Side-chain edits in a nanobody designed against acyl carrier protein

The target is acyl carrier protein from Alphaproteobacteria.

Target sequence: METVDQEVRSRISAALQEIVGRPVAVADETDIVNDLGLDSLAIMNFVMALEDEYDISMPLDRMAEVQTVGDLVRTIEELRGDSRK

Starting nanobody (VHH), numbered sequentially along the chain: DVQLVESGGGSVQAGGSLRLSCAASGKTISTYIVGWFRQAPGKEREGVAAGDWRDGRTYYADSVKGRFTVSLDNAENTVYLQMNSLKPEDTALYYCAAVRGAGLFIFFAEFYDYWGQGTQVTVSS

Computed backbone of the complex, before any changes:
């Protein structure tokens, strides 16, 4: 049985690796800004890449609650769920 | 609303230290994310350090990592920015700012709701 959660995690990891330029170990508790050292431009590119990948819009008020990879996974799943309905 | 007043700026020689204060009134500052931003003449405002006091996470721009430290004094409702090993490139007007949540955008000034007037830091070579 496939899980959507695992698929989303895999795509987030790939997007981060592309931006950081090296393999990154991501876990639910990984702090996207602090543990990965992303500057403002990198964060913006990352968010835009995910919006394009999933054909979603990430409202700023929702993104203000996202700090970790786990937070991001839950947010994407919620936004995809709204889109699919 | 929370009101923020910065102090502690001044002139110092390269290699010196300064401690900036961000005194808050109206609300308990420890329930906010507090970010320190700076702006040099002709440049964009940039984030340098931030603290989320609810979980104790701190954030630093690469240019100041290892030299600057952000901390909280709950009793004084005040956040500090300790600046060590100062360089002429650190010369700027420094602002503290507060917001309830910033997420990935901890260093995006546009996310911060409350701002101080700023305090000048000048580092001479």
């Amino acid at each position: 049985m496939e899980t959507v959660d695992q698929e989303v995690r895999s795509r987030i990891s790939a997007a981060l690796q592309e931006i950081v330029g090296r393999p990154v170990a991501v876990a639910d508790e990984t702090d996207i800004v602090n543990d990965l050292g992303l500057d403002s431009l990198a964060i913006m590119n990352f968010v835009m890449a995910l919006e394009d990948e999933y054909d979603i819009s990430m409202p700023l008020d929702r993104m203000a609650e996202v700090q970790t990879v786990g937070d991001l996974v839950r947010t994407i799943e919620e936004l995809r769920g709204d889109s699919r309905k | 609303d929370v009101q923020l007043v910065e102090s502690g700026g001044g002139s110092v020689q390269a290699g010196g230290s300064l401690r900036l204060s961000c005194a808050a009134s109206g609300k308990t500052i420890s329930t906010y994310i507090v970010g320190w931003f700076r702006q040099a003449p002709g440049k964009e405002r940039e984030g340098v350090a931030a603290g989320d006091w609810r979980d104790g996470r701190t954030y630093y721009a690469d240019s100041v990592k290892g030299r600057f430290t952000v901390s909280l004094d709950n009793a004084e409702n005040t956040v500090y920015l300790q600046m060590n090993s100062l360089k002429p490139e650190d010369t700027a007007l420094y602002y503290c700012a507060a917001v309830r949540g910033a997420g990935l955008f901890i260093f995006f000034a546009e996310f911060y709701d409350y701002w101080g007037q700023g305090t000048q830091v000048t580092v001479s070579s």

All structures and binding outcomes here are computed predictions, and none comes from an experiment.

The first mutant carries L104F in the binder's CDR3 and scores below the starting design, which serves as the reference until a mutant improves on it. A branched aliphatic side chain gives way to a larger, flat ring. Neither design can be placed reliably on the target, so no contact explains the loss.

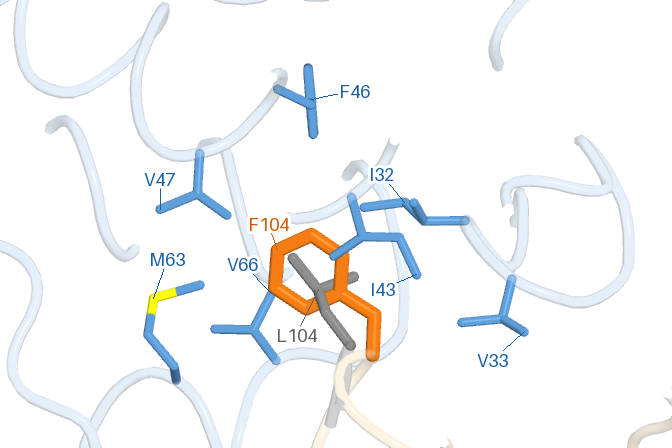
L104F near target I32, I43, V47, M63 and V66, with the old side chain in gray, the new one in orange and target residues in blue. Only one of the repeated predictions is pictured each time, with dashes for its possible hydrogen bonds; the text goes by what most predictions agree on, which may be fewer bonds.

Y59N, in CDR2, leaves predicted affinity about where it was. The small amide of the new asparagine rests against target N34, but the reference offers no dependable arrangement for comparison. The binder keeps Y59.

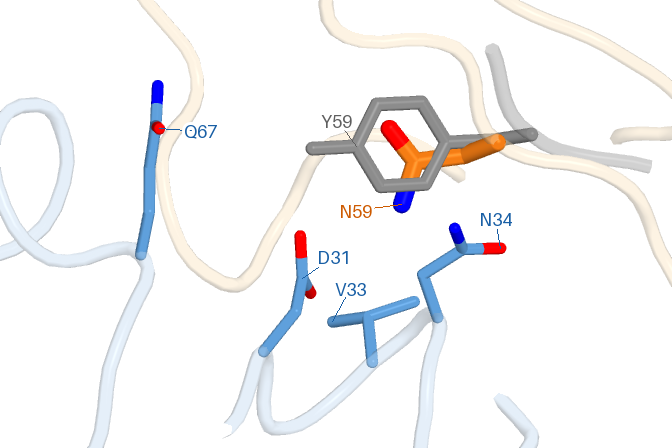
Y59N with target D31, V33, N34 and Q67.

With R57I, also in CDR2, the mutant scores about level with the reference. Trading a positive charge for a hydrophobic branch leaves the binding mode unresolved, and the edit is not kept.

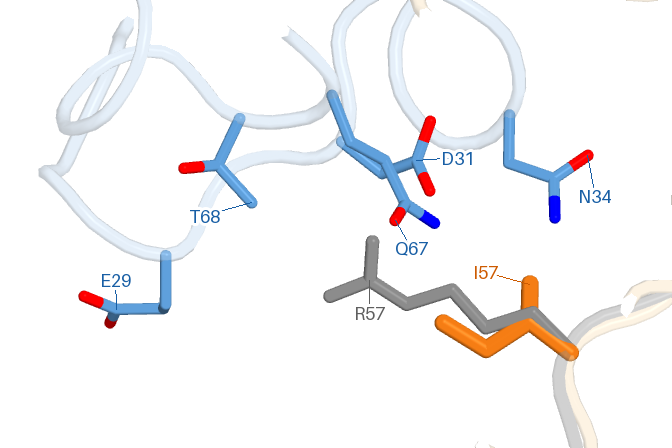
R57I beside target E29, D31, N34 and Q67.

The CDR2 edit D55S makes no appreciable difference to predicted binding. Serine removes a negative charge while remaining small and polar. The binder's placement stays uncertain, and the reference stands.

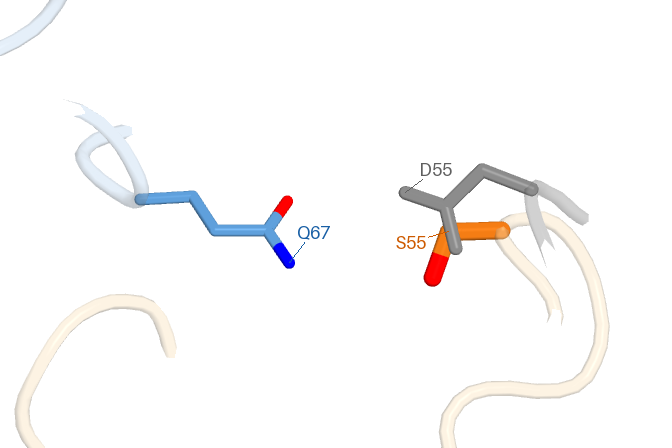
D55S and target Q67.

R57Y is predicted to impair binding. An aromatic ring replaces the flexible, charged arginine, but without a trustworthy model of either complex it is unclear why tyrosine fares worse than isoleucine does here. The edit is dropped.

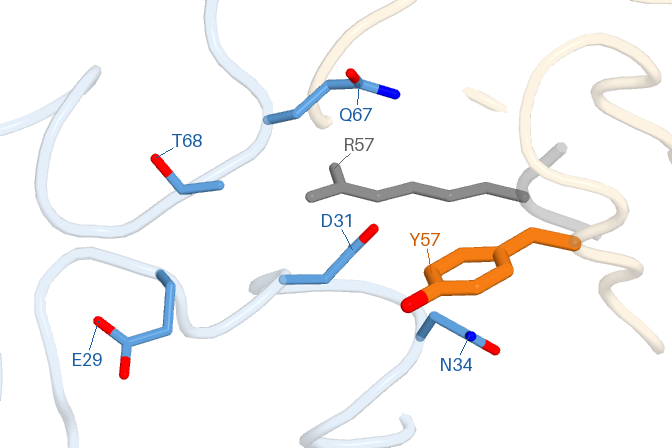
R57Y near target E29, D31, N34 and Q67.

With F105L, in CDR3, predicted affinity rises sharply. The previously uncertain complex now has a well-defined arrangement, in which binder L105 lies against target L60, M63 and A64. These helical residues form a nonpolar patch, and leucine probably fits it more easily than the broad, rigid phenyl ring does. Both side chains are hydrophobic, which points to size and shape as the difference. This mutant becomes the reference.

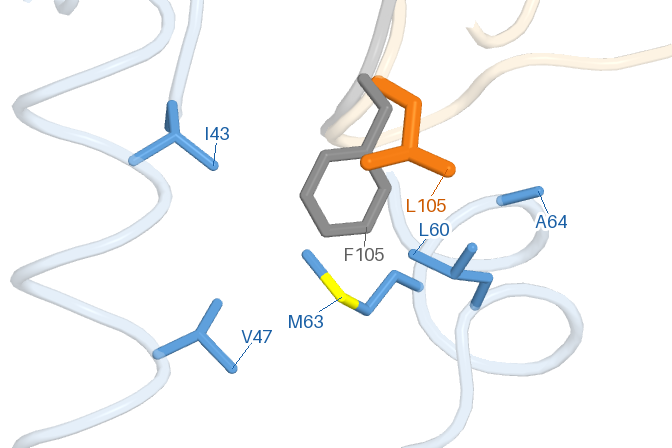
F105L among target I43, V47, L60, M63 and A64.

L104F, made this time alongside L105, scores far below the reference. Binder L104 nestles among target I32, I43 and V66, while its backbone forms hydrogen bonds with the backbones of target M63 and V66. With phenylalanine, the complex is no longer modelled reliably. Such hydrogen bonds need close, well-aligned chains, so a bulkier side chain may keep the loop from seating. Leucine stays.

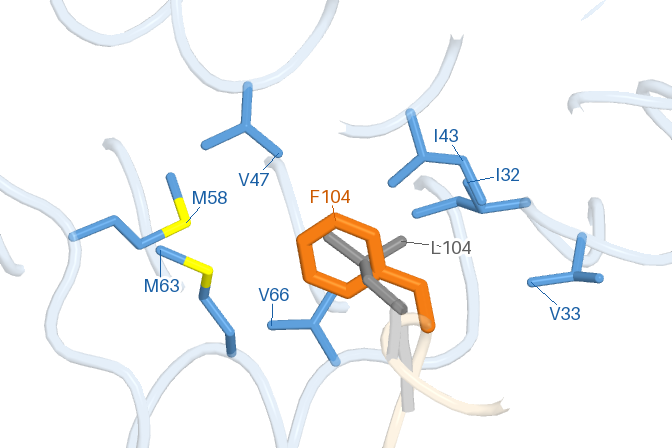
L104F with target I32, V33, I43, V47, M63 and V66.

The A102Y mutant is expected to be a much weaker binder. In the reference, this CDR3 alanine only grazes target M63 and A64, and with tyrosine the binder loses its defined placement. A light contact need not mean that there is space to fill: the ring may crowd the target or disturb the loop's own shape. Alanine is retained.

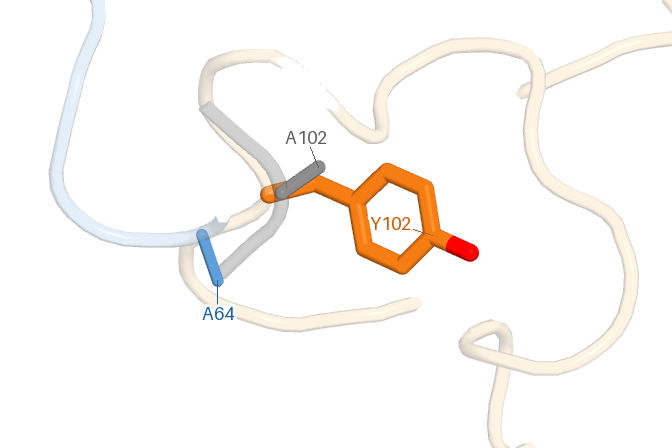
A102Y next to target A64.

G101K, in CDR3, is predicted to improve binding. The glycine makes only glancing contact with target A64, whereas lysine lies along target E65 and forms a salt bridge with it. The gain plausibly comes from a long, positively charged side chain reaching an acidic residue next to the nonpolar patch. The reference now carries G101K + F105L.

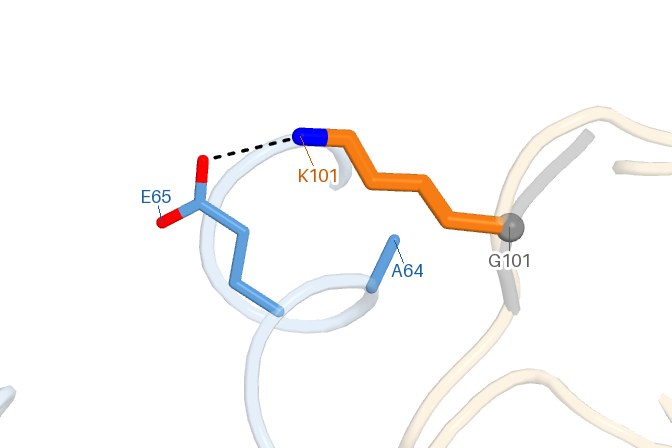
G101K with target A64 and E65.

For T58S + L104F + F111L, predicted affinity falls steeply. Binder S58, in CDR2, preserves the backbone hydrogen bond to target N34, and binder L111, in CDR3, touches target A64 as the phenylalanine did. Binder F104 keeps the leucine's nonpolar partners and adds target V47, but loses the backbone hydrogen bond with target M63. Binder Y59 also loses its hydrogen bond to target D31. L104F is a likely contributor, given its effect alone, although this mutant cannot separate the edits. None is kept.

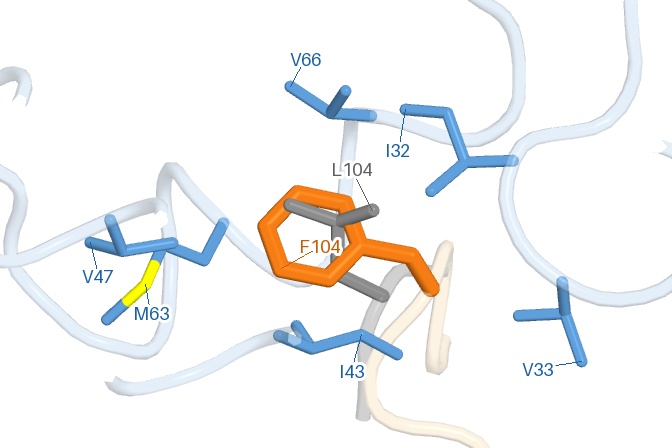
L104F among target I32, I43, V47, M63 and V66.

The R57K + F108M + F111G mutant is superior to the reference by the score. Binder K57 maintains the arginine's salt bridge with target D31 but gives up its contact with target Q67. In CDR3, M108 covers the same helical surface as the phenylalanine did, at target S40, I43 and M44. Binder G111 makes no steady contact where F111 met target A64, and binder Y59 no longer leans on target V33.

Since contacts are only kept or lost, they do not explain the gain. Flexible methionine may adapt better to the helix, or glycine may ease the loop's conformation, but no single edit can be credited. All three pass into the new reference.

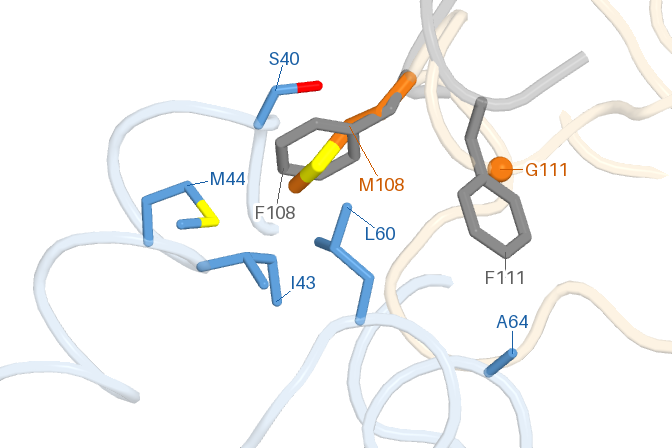
F108M + F111G with target S40, I43, M44, L60 and A64.

D55N scores about the same as the reference. Aspartate and asparagine both just brush target Q67. Together with the neutral result for serine, this suggests that the charge at binder position 55 matters little. The reference keeps its aspartate.

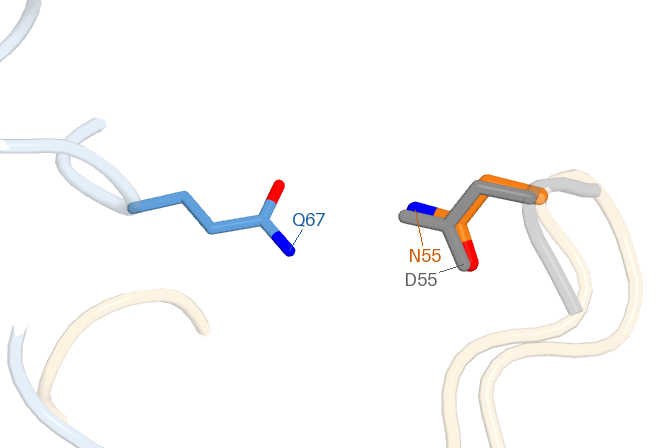
D55N beside target Q67.

K101N + L104I + L105F is predicted to impair binding severely. Binder N101 touches target A64, and the salt bridge with target E65 is gone. Binder I104 retains the leucine's nonpolar neighbours but loses the backbone hydrogen bond with target M63, perhaps because isoleucine branches closer to the main chain. Binder F105 still meets target L60 and M63, but leaves A64 and spreads onto I43, M44 and V47. Meanwhile binder M108 parts from target S40 and I43, which suggests that the ring competes for the same surface. Any of these changes could contribute, and the reference is unchanged.

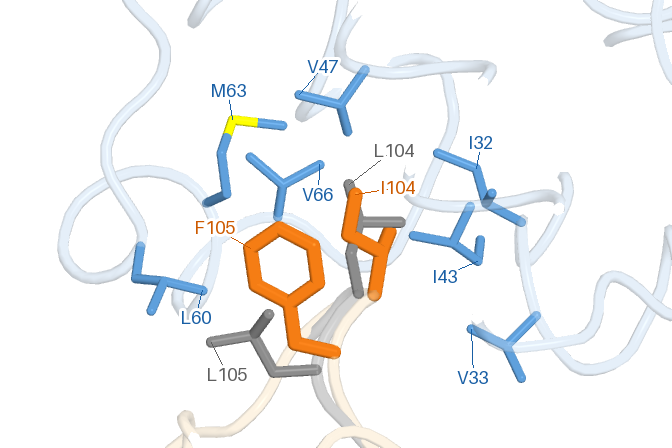
L104I + L105F near target I32, I43, V47, L60, M63 and V66.

With the CDR3 edit F107I, predicted affinity falls. Binder F107 rests on target V33, whereas isoleucine contacts target D39 and I43 instead. Binder Y59 picks up target V33, but binder L104 loses target I43. Putting a nonpolar group beside an acid while loosening the fit of L104 may be a poor exchange, and the binder keeps F107.

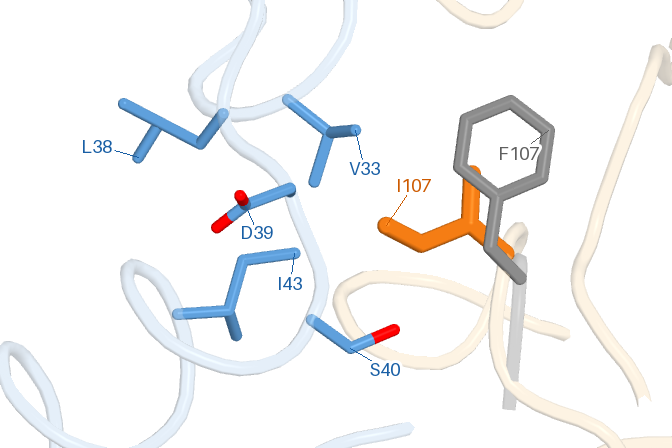
F107I with target V33, L38, D39, S40 and I43.

The K57R + A102I + L104F mutant is far inferior by the score. Binder R57 holds the salt bridge with target D31, and binder I102, like alanine, only skims target M63 and A64. Binder F104 again reaches target V47 and forfeits the backbone hydrogen bond with target M63. Although binder Y59 gains contact with target V33, binder L105 loses target A64, and binder M108 loses target S40 and I43. The pattern is consistent with an oversized residue at 104 displacing the loop, though the other edits may share the cost. All are discarded.

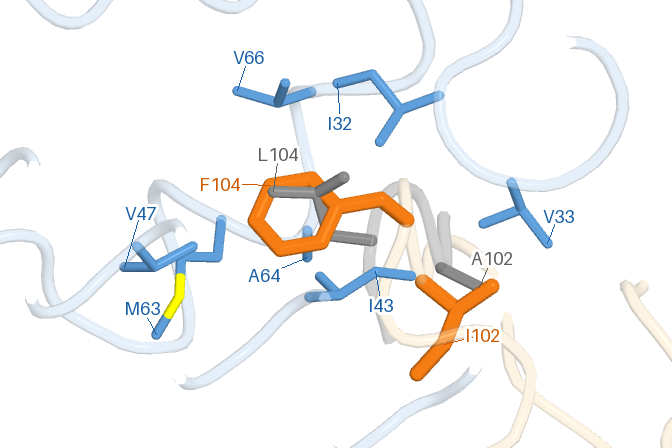
L104F + A102I among target I32, I43, V47, M63, A64 and V66.

I106L, in CDR3, scores below the reference. Either isomer touches target V33, and in the mutant binder F107 gains a backbone hydrogen bond to target S40. The losses appear in CDR2: the salt bridge from K57 and the hydrogen bond from Y59, both to target D31, disappear, as does the backbone hydrogen bond from T58 to target N34. A change of branching in one loop thus seems to shift how another meets the target. Isoleucine stays.

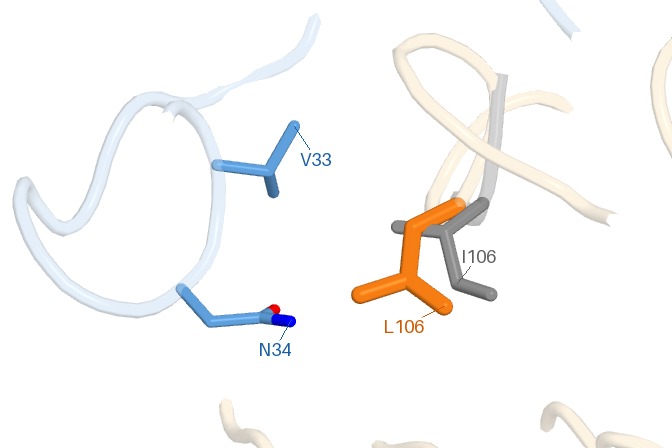
I106L beside target V33 and N34.

The best design overall carries R57K + G101K + F105L + F108M + F111G. It has a confidently modelled interface and is expected to be a much stronger binder than the starting nanobody.

Final sequence: DVQLVESGGGSVQAGGSLRLSCAASGKTISTYIVGWFRQAPGKEREGVAAGDWRDGKTYYADSVKGRFTVSLDNAENTVYLQMNSLKPEDTALYYCAAVRKAGLLIFMAEGYDYWGQGTQVTVSS

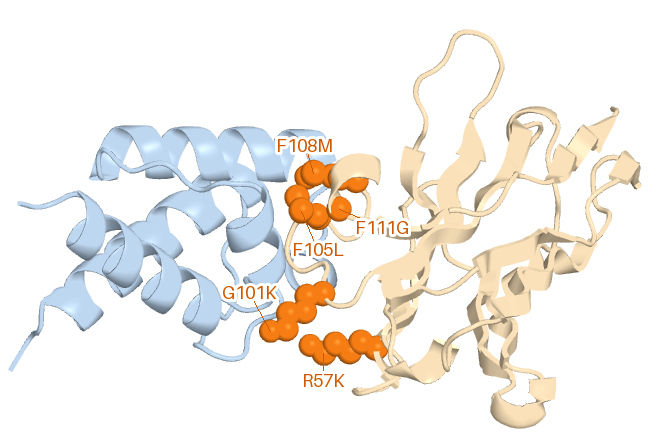
The whole final complex, with the target in pale blue, the binder in pale orange and the side chains that differ from the start as orange spheres.

Against this target, the predictions favor a CDR3 that lays closely fitting hydrophobic side chains on the nonpolar surface while pairing backbone with backbone. Binder L104 is central, contacting target I32, I43, M63 and V66 and hydrogen bonding to the main chain at M63 and V66, while binder G103 pairs with target A64. Leucine is also preferred at binder position 105, against target L60, M63 and A64. Binder I106 and F107 are the favored residues over target V33. Methionine at 108 is compatible with target S40, I43 and M44, though its benefit is seen only together with binder K57 and G111.

Around this core, the predictions favor positive side chains facing the target's acids: lysine at binder position 101 for target E65, and lysine or arginine at 57 for target D31. Binder T58 adds a backbone hydrogen bond to target N34, and binder Y59 bonds to target D31 and Q67, while position 55 tolerates the small polar residues tried. The changes to avoid are aromatic rings at binder positions 102, 104 and 105, leucine at 106 and isoleucine at 107. More generally, the models disfavor extra nonpolar contact when it comes at the expense of the backbone pairing with target M63.